# Shaping a minibinder against a DUF2141 domain

The target is a DUF2141 domain-containing protein from Sphingomonadales.

Target sequence: MIMRLFASLGFAGALAAALSVHAAEPAANELTIEINHLRNGKGMIHACLTRDHDHFPDCAADTDALRLSVRTRDAGALRFRGVPGGTYALSIIHDENGNGKLDTFAKIPREGYGFSGNPPVRFGPPKFEEARFELTPGPNRQQVRVRYLL

Starting binder sequence: EEEEDDDDDEDNDELIKKVARRLIRLYMEDADEESRQEMRALLRALKNNPGNLKKLLKALRKKMGDFVEWMQRFLKDNAKAGARQQRAQAEAQ

All structures and outcomes here come from computed predictions, and no affinity has been measured.

## Helix 3 and the target's strands

Round 1 makes the swaps Val68Thr/Trp70Phe in binder helix 3. Val68 touches target Pro109, while Trp70 hydrogen-bonds to the target's Pro57 backbone and lies against Pro57, Asp58, Ile93, Tyr113 and Phe115. The prediction is essentially unchanged, so the starting binder remains the working design. Phe70 loses that bond and the Ile93 and Tyr113 contacts, but Thr68 bonds to the target's Lys107 backbone, perhaps compensating.

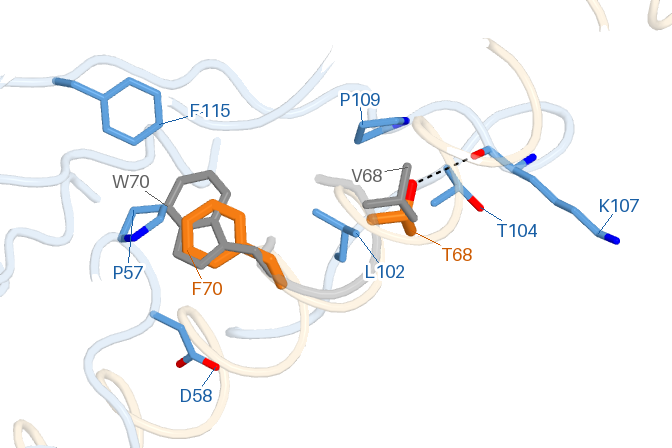
Val68Thr/Trp70Phe near target Pro57, Lys107 and Phe115, with old side chains gray, new ones orange and target residues blue. Only one of the repeated predictions is pictured each time, with dashes for its possible hydrogen bonds; the description keeps to bonds found in a majority of the models.

Round 2 tries Trp70Val/Met71Trp. Beside Trp70, the binder's Met71 reaches target Ile93, Leu102, Pro109, Glu111 and Tyr113. The pair comes out behind in the prediction. No reliable bound arrangement emerges; valine may leave a gap, or tryptophan may crowd a space suited to flexible methionine.

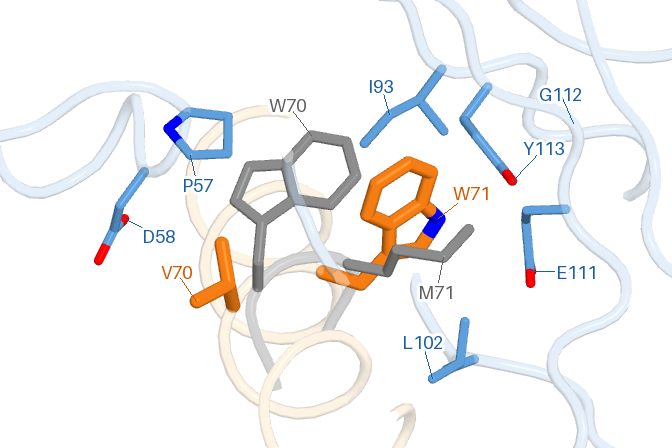
Trp70Val/Met71Trp with target Pro57, Ile93, Leu102 and Tyr113.

Round 3, Trp70Phe/Gln72Met, alters the same tryptophan and a glutamine resting on target Leu102. A predicted loss follows. The binder's placement is too uncertain for contacts to explain it.

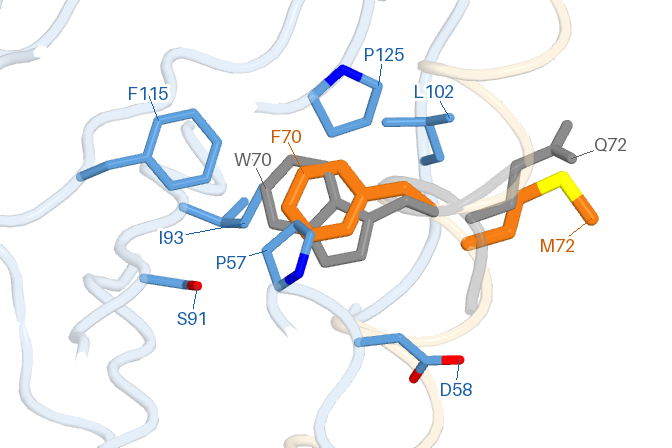
Trp70Phe/Gln72Met with target Pro57, Leu102 and Phe115.

Round 4 brings Arg61Lys/Lys63Arg/Leu75Met to helix 3. Arg61 grazes target Lys107, Lys63 meets target Phe123, and Leu75 sits among target Ile93, Asp95, Lys101 and Leu102. The prediction stays level. Lys61 makes no lasting contact, Arg63 bonds to the Phe123 backbone, and Met75 trades Leu102 for target Gly100. Each swap conserves charge or hydrophobicity, which probably limits the effect.

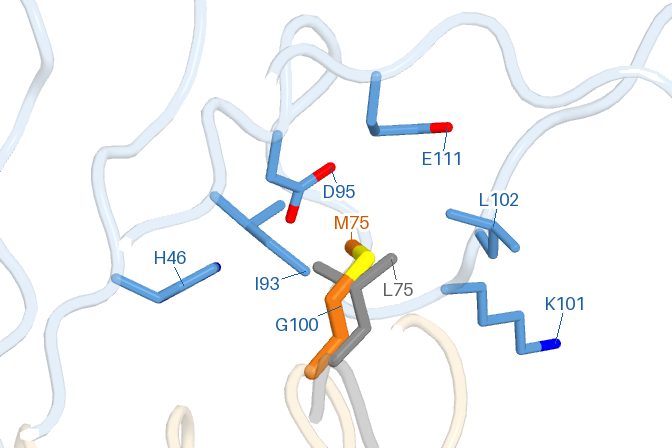
Leu75Met with target Ile93, Asp95, Gly100 and Leu102.

Round 5 is Lys63Ile/Met64Gly/Phe74Leu. Binder Lys63 and Met64 touch target Phe123, with Met64 also reaching Leu149. Binder Phe74 covers the target's strands at His46 to Cys48 and Ser91 to Ile93. The result is a predicted loss, without a dependable model of the complex. Removing the ring could weaken packing, and glycine could destabilize the helix.

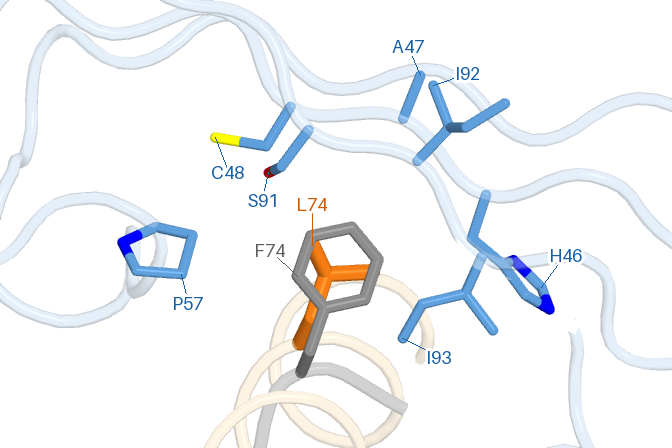
Phe74Leu with target His46, Cys48, Ser91 and Ile93.

## The target's Gly100 to Pro109 loop and its neighbors

Round 6 tests Asn12Thr/Gln72Ser. Asn12, in the loop before binder helix 1, touches target Phe105, and Gln72 touches target Leu102. Neither a gain nor a loss is predicted. Thr12 only skims target Ala106 and Ser72 hardly reaches Leu102, suggesting that the original contacts contribute little.

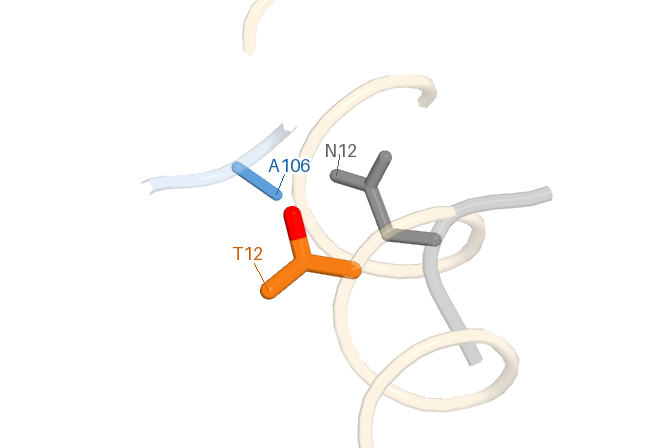
Asn12Thr near target Ala106, with the old binder overlaid on the new pose.

Round 7, Met71Phe/Phe74Trp, enlarges the binder residues that meet from either side at target Ile93. The variant roughly ties the working design in the prediction. Phe71 retains only target Pro109 and Tyr113. Trp74 shifts toward target Tyr113 and Phe115 and bonds to the Pro57 backbone, as binder Trp70 loses that bond. The rings seem to redistribute contacts without net benefit.

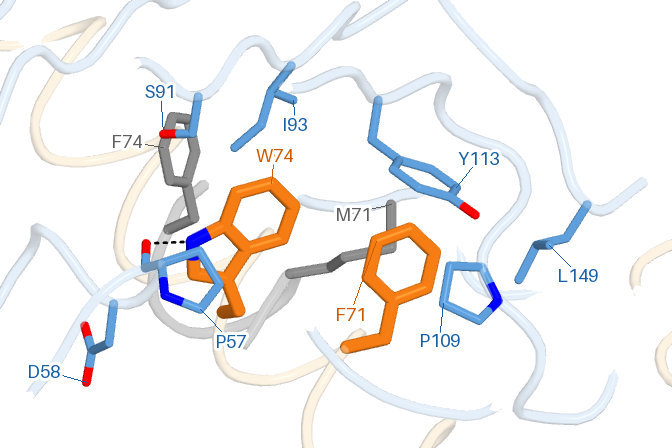
Met71Phe/Phe74Trp with target Pro57, Ile93, Pro109 and Tyr113.

Round 8 introduces Leu42Ile/Leu75His. Leu42, in binder helix 2, has no regular target partner, whereas Leu75 faces target Ile93, Asp95, Lys101 and Leu102. The predicted gain is large, and both swaps enter the working design. Ile42 stays off the interface. His75 keeps leucine's neighbors and adds hydrogen bonds to target Glu111 and the Gly100 backbone. A ring that both fills space and bonds to polar groups is the likelier cause, although the swaps are not tested separately.

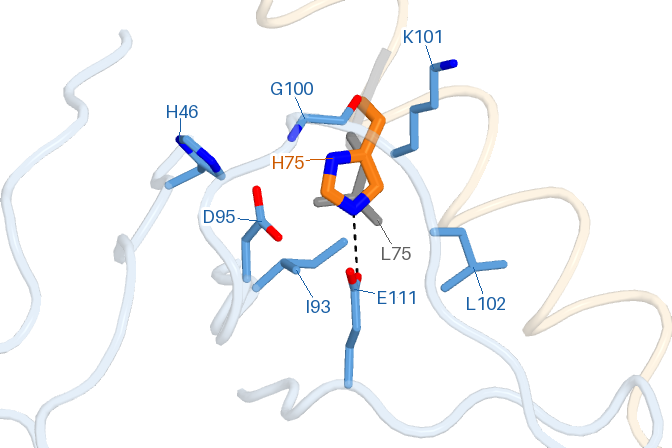
Leu75His with target Asp95, Gly100, Leu102 and Glu111.

## Around target His46 and Pro57

Round 9 makes Asn78Leu/Ala79Gly in helix 3. In the working design, Asn78 hydrogen-bonds to target His46 and Ser69, while Ala79 has no consistent target contact. This variant falls behind in the prediction. Leu78 still touches His46 but cannot form those bonds, and Gly79, still out of contact, may loosen the helix.

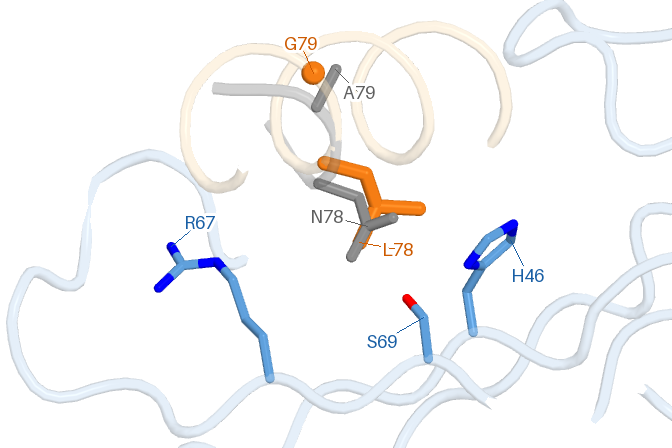
Asn78Leu/Ala79Gly with target His46, Arg67 and Ser69.

Round 10 pairs Trp70Phe/Asn78Leu, replacing the binder's hydrogen-bond partners for the target's Pro57 backbone and for His46 and Ser69. The prediction shows a large loss. All those bonds disappear, and Phe70 also falls short of target Tyr113 and Pro125. Giving up polar anchors at both sites may compound the cost.

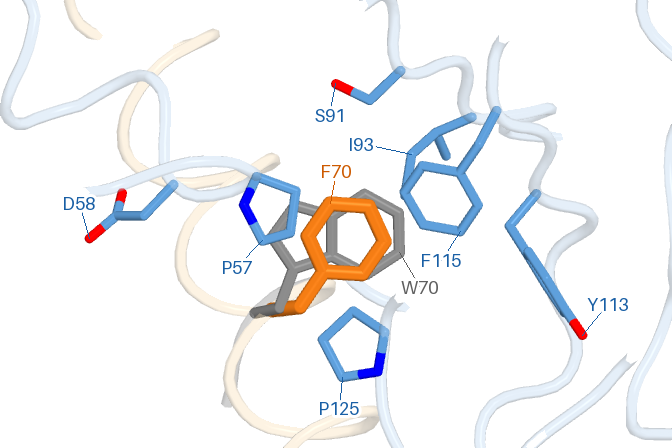
Trp70Phe with target Pro57, Tyr113, Phe115 and Pro125.

## Helices 1 and 3 along the target's loops

Round 11 combines Tyr27Phe/Trp70Phe/Gln72Tyr. Tyr27, in binder helix 1, lies along target Val121 to Phe123 and bonds to the Arg122 backbone. Trp70 still bonds to target Pro57, and Gln72 meets target Leu102. The trio comes out ahead in the prediction and is carried forward. Phe27 keeps its packing without the bond, Phe70 touches only target Pro57 and Phe115, and Tyr72 brushes Leu102. These thinner contacts do not explain the gain, and the mixed showing of Phe70 suggests that its effect depends on accompanying swaps.

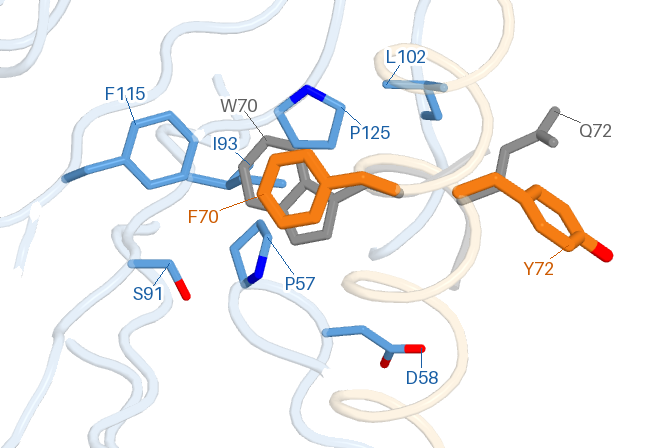
Trp70Phe/Gln72Tyr with target Pro57, Leu102 and Phe115.

Round 12 tries Arg61Tyr/His75Asn. Binder Arg61 now rests against target Lys107 and Ile108, and His75 bridges target Gly100 and Glu111. A loss is predicted. Tyr61 keeps only Lys107, while Asn75 preserves the Glu111 bond but loses the Gly100 bond and the surrounding packing. Polarity without sufficient bulk may be inadequate here.

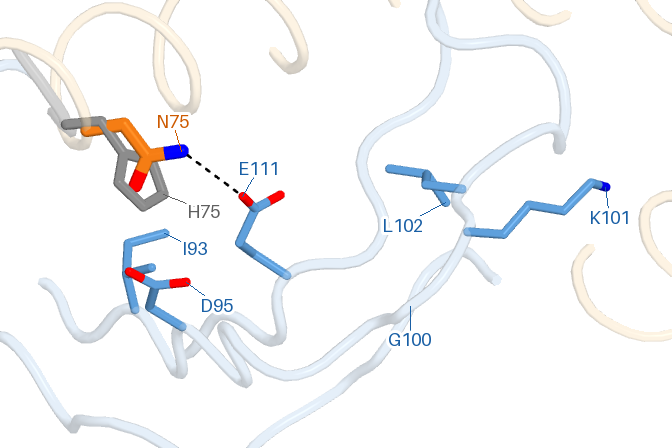
His75Asn with target Ile93, Gly100, Leu102 and Glu111.

Round 13 is Asp30Gln/Val68Thr. Asp30, in binder helix 1, pairs backbone to backbone with target Val121 and forms a salt bridge with target Arg147; Val68 touches target Pro109. The swaps yield a predicted gain and join the working design. Gln30 keeps the Val121 pairing and exchanges the salt bridge for a bond to the target's Tyr148 backbone, while Thr68 stays on Pro109. Glutamine's longer reach plausibly helps, though its share is not isolated.

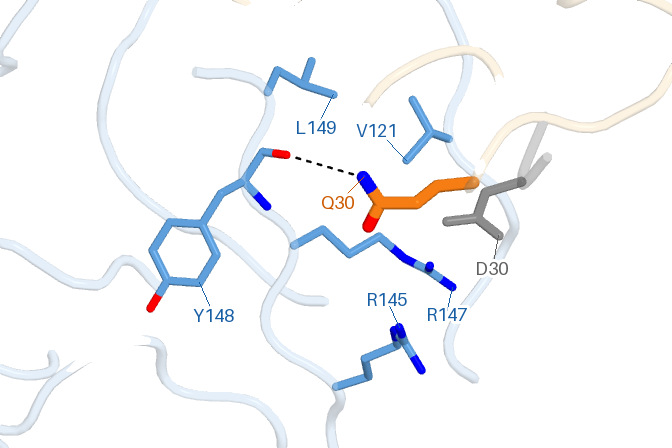
Asp30Gln with target Val121, Arg147 and Tyr148.

Round 14 tests Arg22Leu/Met71Leu. Arg22, in binder helix 1, touches target Leu150 and sits near the like-charged target Arg39. Met71 spans the target from Ile93 and Leu102 to Pro109, Glu111 and Tyr113. The variant comes out far behind in the prediction. Leu22 drops out of contact, Leu71 holds only Pro109 and Tyr113, and binder His75 loses its Glu111 bond. Phe71 shed the same packing in round 7 without a net cost, so the disturbance to His75 or the removal of Arg22 may matter more.

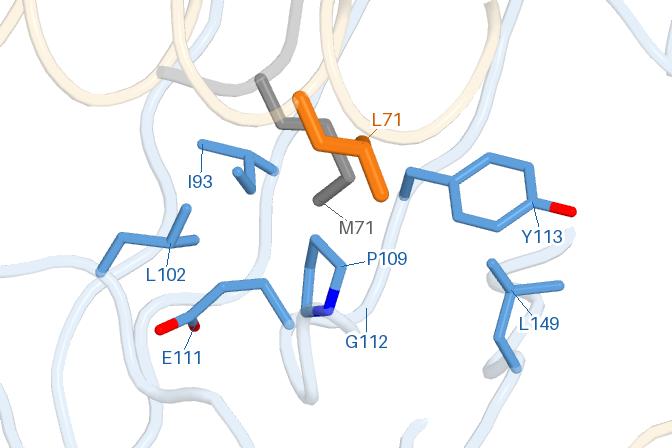
Met71Leu with target Ile93, Leu102, Pro109 and Tyr113.

Round 15 makes Glu38Leu/His75Leu. Glu38, in binder helix 2, touches target Phe123, and His75 bonds to target Gly100 and Glu111. A large predicted loss results. Leu38 still meets Phe123, and Leu75 fills the same site but forms neither bond. This mirrors round 8 and supports the inference that the site rewards hydrogen bonding as well as bulk.

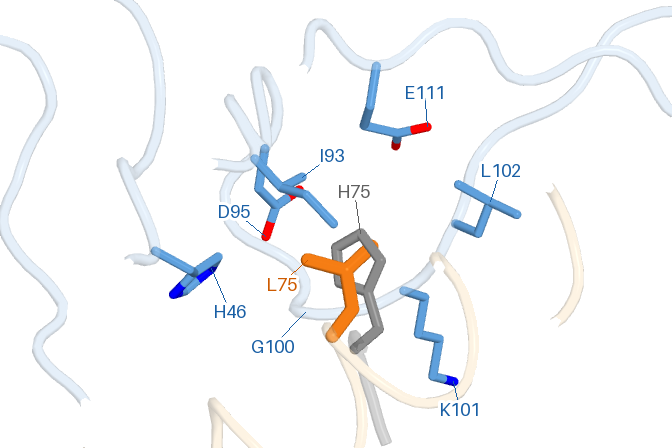
His75Leu with target Asp95, Gly100, Leu102 and Glu111.

## The interface as a whole

The best design comes from round 13 and is far ahead of the start in the prediction, with a confidently modelled interface. It carries Tyr27Phe/Asp30Gln/Leu42Ile/Val68Thr/Trp70Phe/Gln72Tyr/Leu75His.

Final binder sequence: EEEEDDDDDEDNDELIKKVARRLIRLFMEQADEESRQEMRAILRALKNNPGNLKKLLKALRKKMGDFTEFMYRFHKDNAKAGARQQRAQAEAQ

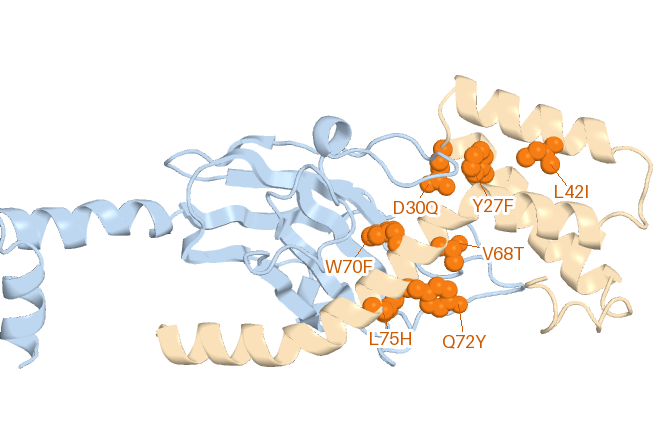
The final complex, with the target pale blue, the binder pale orange and side chains that differ from the start as orange spheres.

The predictions favor a helix 3 that combines close packing with well-placed polar groups. The clearest preference is histidine at binder position 75, bonding to target Gly100 and Glu111. Around it, the favored binder has aromatic rings at 70 and 74, flexible methionine at 71, and asparagine at 78 facing target His46 and Ser69. In helix 1, Phe27 and Gln30 hold the target's Val121 to Phe123 loop.

The predictions argue against replacing His75 with leucine or asparagine, placing leucine at 78, stripping the rings from 70 or 74, adding glycine to helix 3, or making Arg22Leu/Met71Leu together. Because every round changes several residues, each single-position preference remains an inference.